The surface this binder covers belongs to an MmcQ/YjbR family DNA-binding protein. It is a patch of beta strands and neighbouring loops, where aromatic and aliphatic side chains lie among charges of both signs. The binder is a helical miniprotein of 67 residues.

Target: MTEAEFRALCLSFPDAVEGFNMGSTYFKANGKDLARLLGGGRAYFTGVPVEEVEMLVEAEPGTYWADNHYKNARCVVAQLEPLSAEVARGFLERRFRQVAKKAVLKAWEG

Starting binder: MVNFEDLTIKQQQYAIAVDNPGDEYAALYGELRSEVRSRGLYEDFKKARKEEDEYRIFEIIAEAFDR

Folding the sequences together gives this model.
Amino acid sequence: MTEAEFRALCLSFPDAVEGFNMGSTYFKANGKDLARLLGGGRAYFTGVPVEEVEMLVEAEPGTYWADNHYKNARCVVAQLEPLSAEVARGFLERRFRQVAKKAVLKAWEG
Amino acid sequence: MVNFEDLTIKQQQYAIAVDNPGDEYAALYGELRSEVRSRGLYEDFKKARKEEDEYRIFEIIAEAFDR
């Protein structure tokens, strides 16, 4: 998917806001990161279980990247070009469920 | 001047962790603080954070994780 498509997808979530700091574009809900655009066609997903991060990088090392001394704090970098909107939505929906207030989440689901 | 795009992906992750040190990035932020301390850069890092000097923060991260 393109960066423009990814941006639109992130902003489709309730109360999602776009901003810029620390050199990257952020998308936040309830004051917490949903995802970031890093530039160069790369996205940064958070709220990803460590076991899943490891599996993604192993299975698709041309698409996913993660490297740190403590096996990532539940974050993975992804190339957007090979990524489907369905897969990106899956990451974002999981993160949204982790950060959204209960009333907002219930209304979104309903 | 060190821009965000001059950083490696690993260094970029540390820069983002400075914005959200108490969220899903807490482990990365802890690792950053530990390395910055070990490299003798902690006082410079604290000053840069207080002044919101993003380019100085990028320089410190690039130096602390220069591999």
């Amino acid at each position: 998917m393109t960066e423009a498509e990814f941006r639109a997808l992130c902003l489709s979530f309730p109360d999602a806001v776009e901003g810029f700091n620390m050199g990257s574009t952020y998308f936040k809900a309830n004051g917490k990161d949903l995802a970031r655009l890093l530039g160069g066609g790369r996205a940064y997903f958070t709220g990803v279980p460590v076991e899943e991060v490891e599996m993604l990088v192993e299975a698709e090392p041309g698409t996913y990247w993660a490297d740190n001394h403590y096996k990532n704090a539940r974050c993975v970098v992804a190339q957007l070009e090979p990524l489907s909107a369905e897969v990106a939505r899956g990451f974002l929906e999981r993160r949204f469920r982790q950060v959204a207030k209960k009333a907002v989440l219930k209304a979104w689901e309903g | 001047m060190v821009n965000f795009e001059d950083l490696t992906i690993k260094q970029q992750q540390y820069a983002i962790a400075v914005d959200n040190p108490g969220d899903e990035y807490a482990a990365l932020y802890g690792e950053l603080r530990s390395e910055v301390r070990s490299r003798g850069l902690y006082e410079d890092f604290k000053k840069a954070r207080k002044e919101e000097d993003e380019y100085r923060i990028f320089e410190i991260i690039a130096e602390a994780f220069d591999r």

At the start, the binder's first helix lies across the target's strands, the following loop reaches the target's R74 and R95, and the fourth helix rests against the target's M22. Each mutant is built on the baseline, the best design so far, and compared with it. All structures and outcomes here are computed, and none has been tested experimentally.

## Mutant 1: Q13L and A15S

Assuming the binder acquires Q13L and A15S, the complex is predicted to be less stable. In the first helix, Q13 hydrogen-bonds to and lies against the target's Y44, while A15 grazes the target's M22. Neither new residue keeps a steady contact, and the binder docks differently. The blame cannot be divided, and both replacements are dropped.

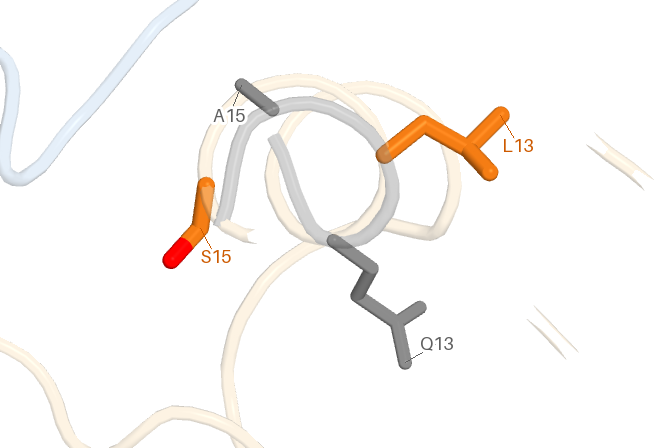
Q13L and A15S, with the old binder laid onto the new pose, old side chains gray and new ones orange; target residues, otherwise blue, are too distant to appear. The close-ups each come from a single predicted structure, whose polar contacts are dashed; the text counts only contacts that most of the models share.

## Mutant 2: Q13I and Y25V

The Q13I and Y25V variant is predicted to engage the target more strongly than the baseline does. I13 gives up the hydrogen bond but nestles among the target's Y44, W65, C75 and V77, a largely nonpolar patch that plausibly suits its branched shape. In the loop, V25 retains little of tyrosine's contact, while the binder's K10 gains packing against the target's W65 and a salt bridge to its D67. Both replacements enter the baseline, with their separate effects unknown.

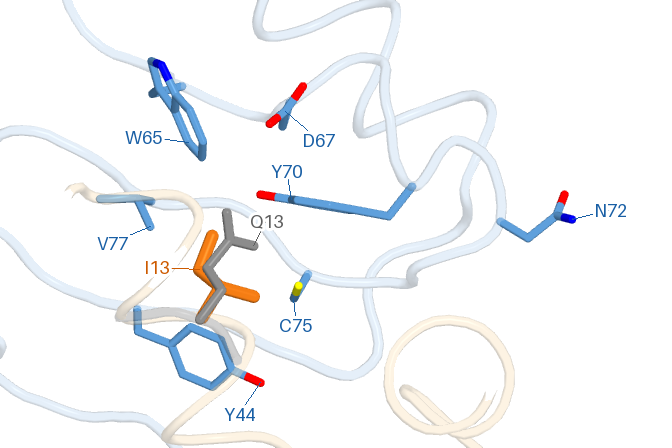
Q13I with target residues including Y44, W65, C75 and V77.

## Mutant 3: K10S

The predicted binding outcome for K10S, compared with the baseline, is a large loss. From the first helix, K10 lays its long chain against the target's W65, D67 and Y70 and pairs its charge with D67. Serine is short and neutral, so it probably does neither job. The binder can no longer be placed reliably, and lysine stays.

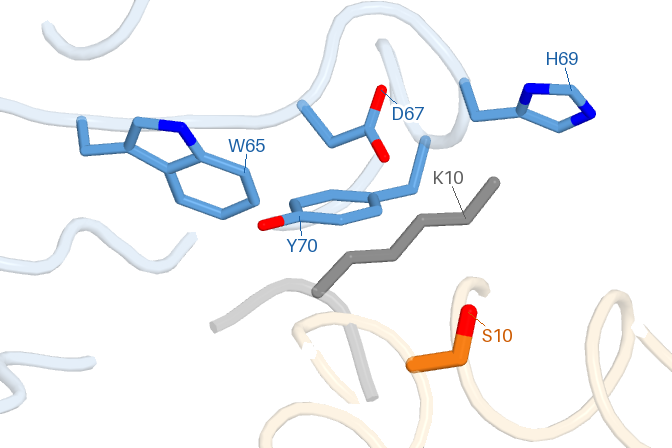
K10S laid onto the earlier pose, beside the target's W65, D67, H69 and Y70.

## Mutant 4: K10V, V25F, L28I and I57L

On this prediction, K10V, V25F, L28I and I57L together would make binding weaker. V10 keeps lysine's packing partners but loses the salt bridge. F25 meets the target's Y44, and I28 and L57 keep their predecessors' contacts. The binder's I13 also slips away from the target's W65 and V77. Either loss could contribute, and the set is discarded.

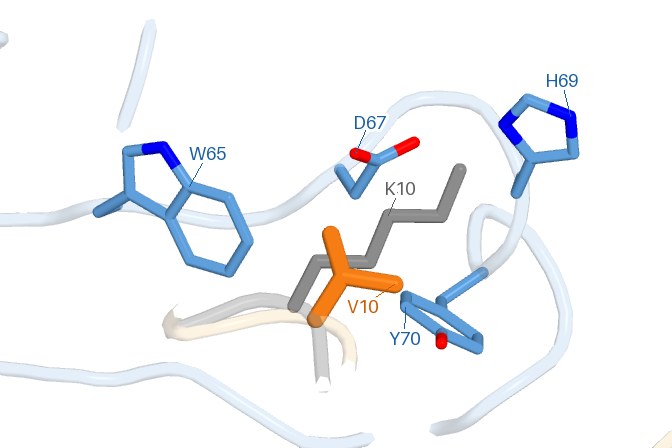
K10V beside the target's W65, D67, H69 and Y70.

## Mutant 5: D19N

Once D19N is in the sequence, predicted affinity is about unchanged. Late in the first helix, D19 hydrogen-bonds to the target's N21 and forms salt bridges with its K28 and R36, but sits near its negative D33. N19 only rests against the target's M22. Relief from repulsion may offset the lost attractions. The baseline keeps D19.

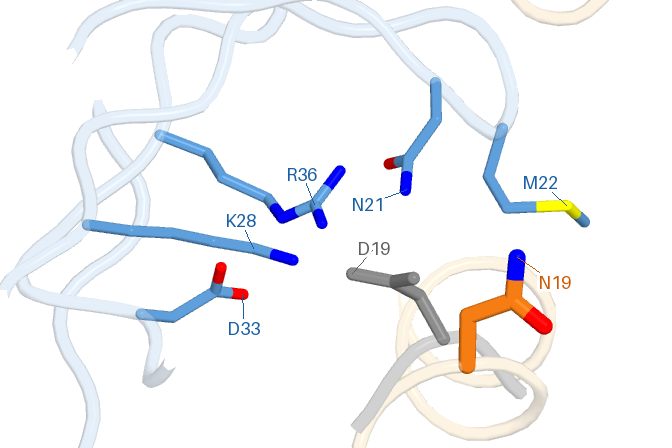
D19N with the target's N21, M22, K28, D33 and R36.

## Mutant 6: F4L

If the binder takes on F4L, the modelled complex is less stable. F4, in the binder's opening loop, covers the target's M22, G23, S24 and L38, whereas leucine finds no lasting contact. The broad ring seems to span this surface better, and it is retained.

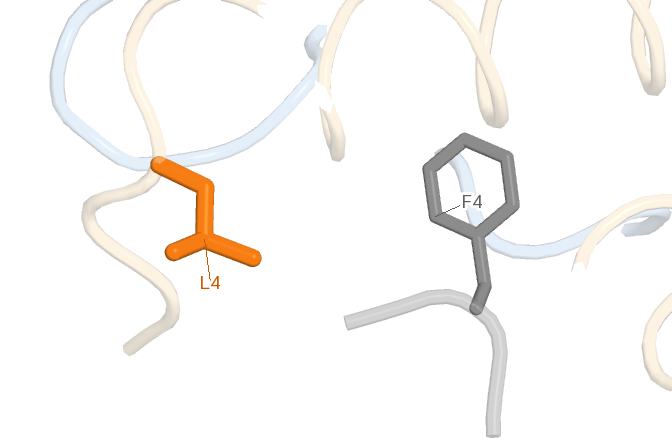
F4L, with the old binder laid onto the new pose and no target residue near enough to draw.

## Mutant 7: K10M and V18A

The K10M and V18A variant is expected to engage the target far less strongly than the baseline. Methionine has no charge to offer the target's D67, and alanine shortens a first-helix side chain that leans on the target's M22. No dependable binding arrangement emerges, so either could be responsible. Neither is kept.

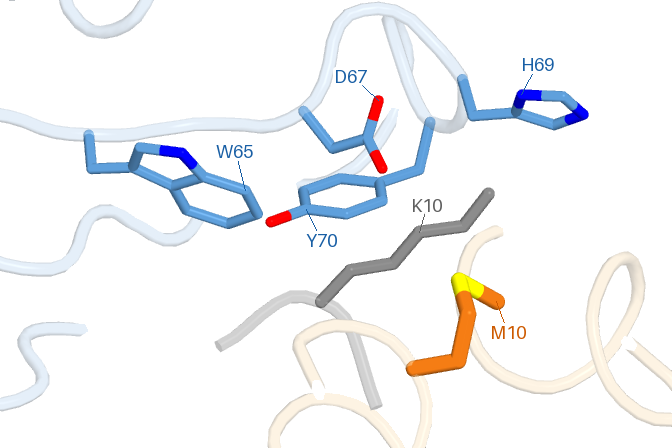
K10M laid onto the earlier pose, near the target's W65, D67, H69 and Y70.

## Mutant 8: E24D

Measured against the baseline in the prediction, the binding outcome for E24D is a gain. This loop residue still touches the target's G47 and R74 and pairs with its R95, but a backbone hydrogen bond to R74 gives way to a salt bridge. The shorter acid may sit better between the arginines. D24 joins the baseline.

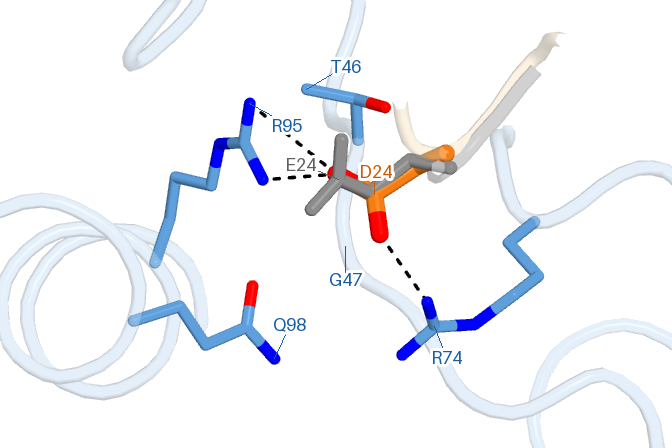
E24D with target residues including G47, R74 and R95.

## Mutant 9: Q12M, V25T, A27F and E31R

By this prediction, Q12M, V25T, A27F and E31R would make binding much weaker. In the baseline, Q12 skims the target's L38 and R42, and V25 touches its C75. From the second helix, A27 meets the target's N72 and E31 hydrogen-bonds to its H69. A bulky F27 might crowd the interface, but the mutant's placement is too uncertain to tell. All four are dropped.

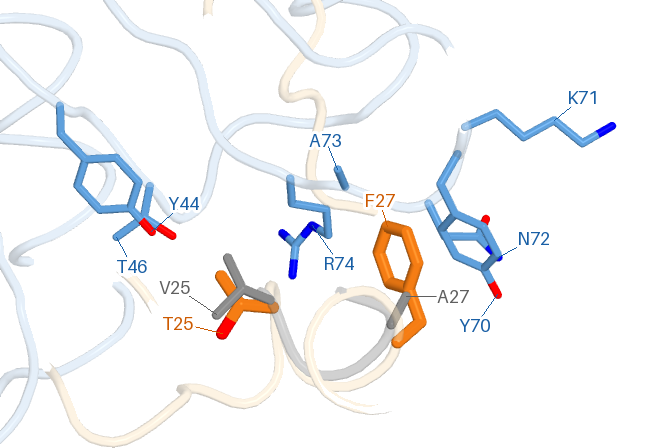
V25T and A27F laid onto the earlier pose, near target residues including Y44, T46 and N72.

## Mutant 10: K10Y, V18F, D24S and L28W

With K10Y, V18F, D24S and L28W in place, computed affinity is far lower. The binder shifts: Y10 and W28 meet the target's H69, F18 stays on its M22, and S24 hydrogen-bonds to its T46 and R74. These contacts apparently cannot make up for losses that include salt bridges to the target's D67, R74 and R95. The baseline stands.

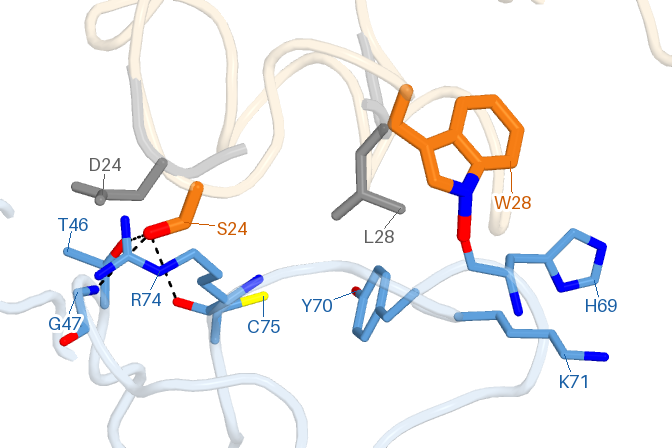
D24S and L28W with target residues including T46, H69 and R74.

## Mutant 11: V36L

Assuming the binder acquires V36L, the complex is expected to be about as stable as before. Neither side chain at this second-helix position steadily touches the target, which probably explains the indifference. A new contact between the binder's Y14 and the target's Y70 brings no clear benefit, and V36 stays.

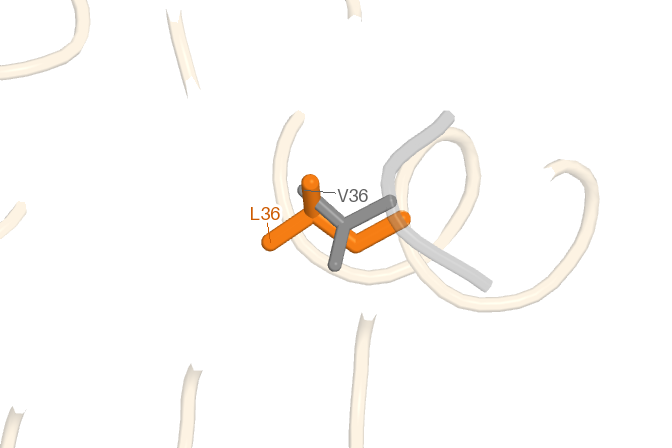
V36L, with no target residue close enough to show.

## Mutant 12: N3T, A15V, I16V and G30K

The variant carrying N3T, A15V, I16V and G30K is modelled as engaging the target more strongly than the baseline. V15 settles against the target's M22, which alanine only brushes, and V16 preserves contact with the target's R36 and Y44. T3 and K30 have no steady partners. The binder's D19 gains packing and leaves the target's like-charged D33, though it loses the bridge to the target's K28. A snugger first helix is a reasonable explanation, but no single replacement can claim it. All four are carried forward.

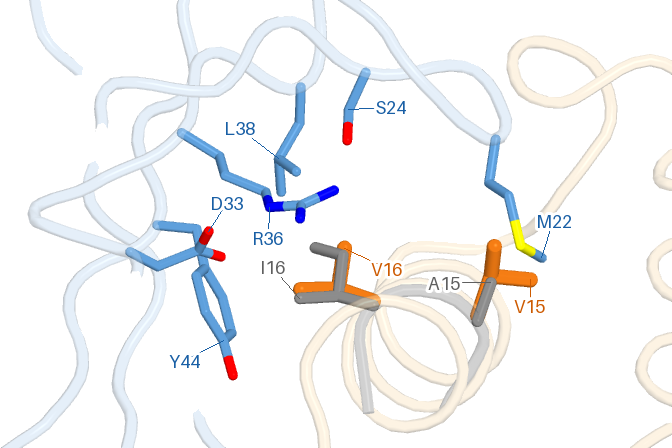
I16V and A15V with target residues including M22, R36 and Y44.

## Mutant 13: F4N

Relative to the baseline, the computed binding outcome for F4N is a loss. N4 touches the target's G23 and hydrogen-bonds to its backbone, but gives up the ring's contacts with the target's S24 and L38. As with leucine, a smaller side chain seems to cover too little. F4 remains.

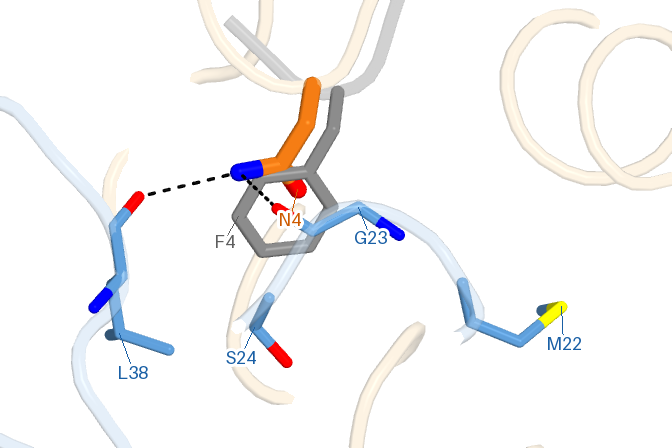
F4N beside the target's M22, G23, S24 and L38.

## Mutant 14: N20H

On this prediction, N20H would make little difference to binding. N20, just past the first helix, touches and hydrogen-bonds to the target's D33. Histidine bonds to that residue's backbone and also reaches the target's K32. It looks like an even trade, so N20 stays.

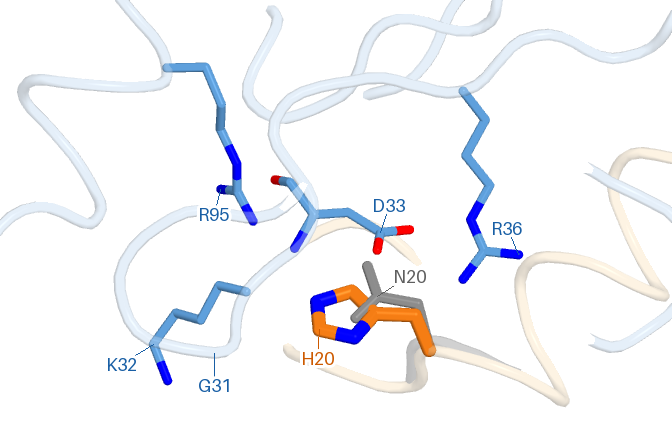
N20H with target residues including K32 and D33.

## Mutant 15: I9A, I13V, E31Y and I57E

Once I9A, I13V, E31Y and I57E are in the sequence, expected affinity is lower. I9 fits against the target's R42, W65 and V77, while A9 only grazes the first two, and V13 also loses the target's V77. Y31 gains the target's H69 and Y70, and E57 sets a charge against its nonpolar M22. Thinner packing under the first helix is one plausible cause. None is adopted.

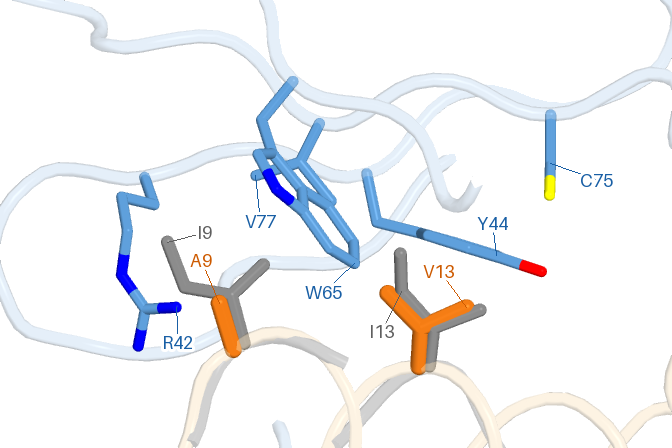
I13V and I9A with the target's R42, Y44, W65, C75 and V77.

## Mutant 16: N20L

Should the binder acquire N20L, the predicted complex is less stable. Leucine still touches the target's D33 but loses the hydrogen bond. Covering an acid without offering a polar partner is probably costly, and the baseline is unchanged.

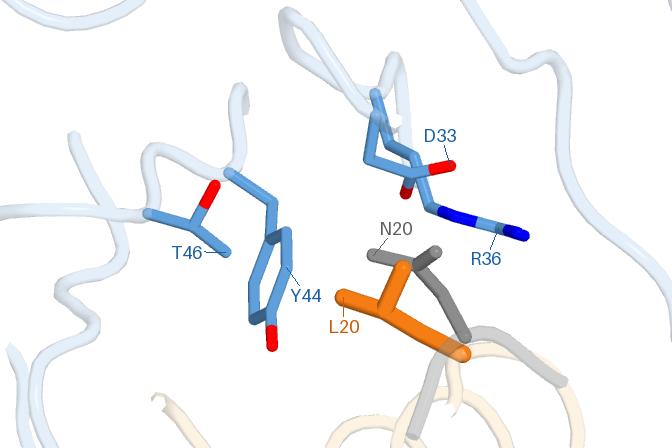
N20L with the target's D33, R36, Y44 and T46.

## Mutant 17: N20K

The N20K variant is predicted to engage the target less strongly than the baseline. Despite its opposite charge, lysine merely lies against the target's D33, with no salt bridge or hydrogen bond. Alongside histidine and leucine, this suggests that the hydrogen bond is what counts here. N20 is kept.

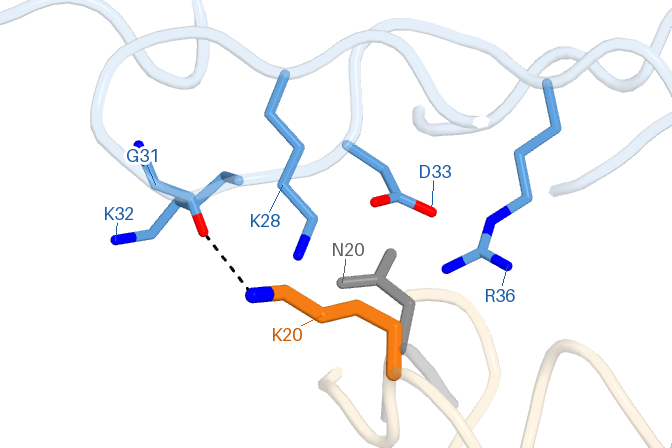
N20K with target residues including K28, K32, D33 and R36.

## Mutant 18: K10E and V18P

The modelled binding outcome for K10E and V18P, set against the baseline, is a large loss. E10 still touches the target's W65 but brings a negative charge near its D67. Proline may distort the first helix, and the binder's adjacent D19 loses its packing against the target's N21, M22 and R36. Either could do the damage, and both are rejected.

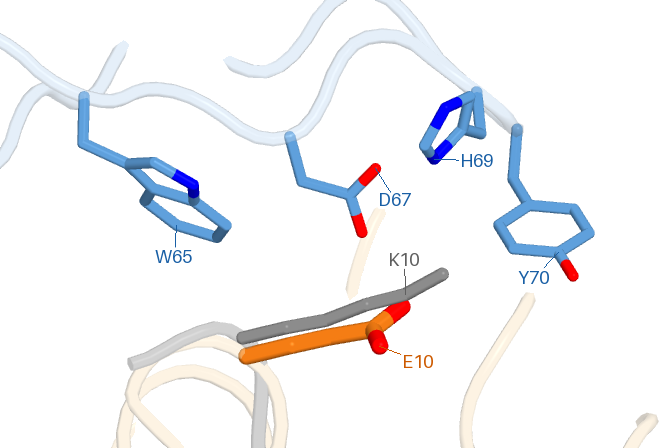
K10E beside the target's W65, D67, H69 and Y70.

## Mutant 19: Q12V, I13V, D19E and D24M

By this prediction, Q12V, I13V, D19E and D24M would make binding far weaker. They remove the amide that bonds to the target's R42, trim the side chain on its V77, lengthen the acid facing its R36, and erase the charge paired with its R74 and R95. Without a trustworthy placement, the contacts cannot single out a cause. The baseline holds.

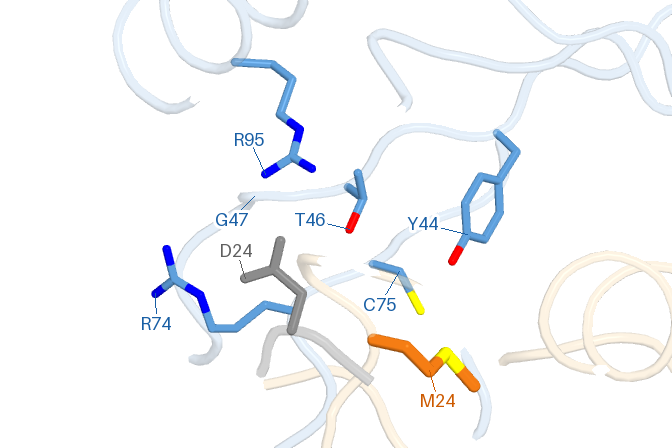
D24M laid onto the earlier pose, near target residues including G47, R74 and R95.

## The resulting design

The best design is mutant 12, which carries N3T, Q13I, A15V, I16V, E24D, Y25V and G30K. It is predicted to bind far better than the starting binder, with a confidently modelled interface.

Final binder: MVTFEDLTIKQQIYVVAVDNPGDDVAALYKELRSEVRSRGLYEDFKKARKEEDEYRIFEIIAEAFDR

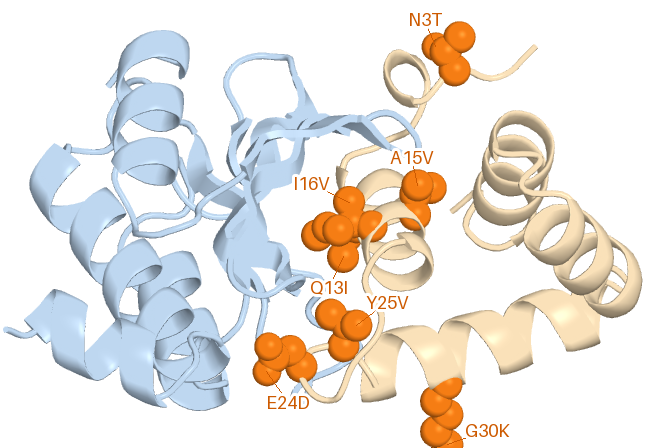
The whole final complex, with the target pale blue, the binder pale orange and side chains that differ from the start as orange spheres.

## What this target wants

The predictions favor branched nonpolar side chains along the binder's first helix: I9 and I13 on the target's W65 and V77, V16 on its R36 and Y44, and V15 on its M22, which the binder's I57 and F58 also cover. This evidence comes from contacts and combined replacements, so it supports the pattern more than any one residue.

Single replacements give firmer guidance. They favor phenylalanine at binder position 4, lysine at 10 beside the target's W65 and D67, a hydrogen-bonding asparagine or histidine at 20 facing the target's D33, and aspartate at 24 between the target's R74 and R95. Binder position 19 tolerates asparagine, and position 36 tolerates leucine.

The predictions argue against shrinking the binder's F4, removing or reversing the charge of its K10, and putting leucine or lysine at position 20. More tentatively, they also disfavor neutralizing D24, trimming I9 and I13, and placing proline in the first helix.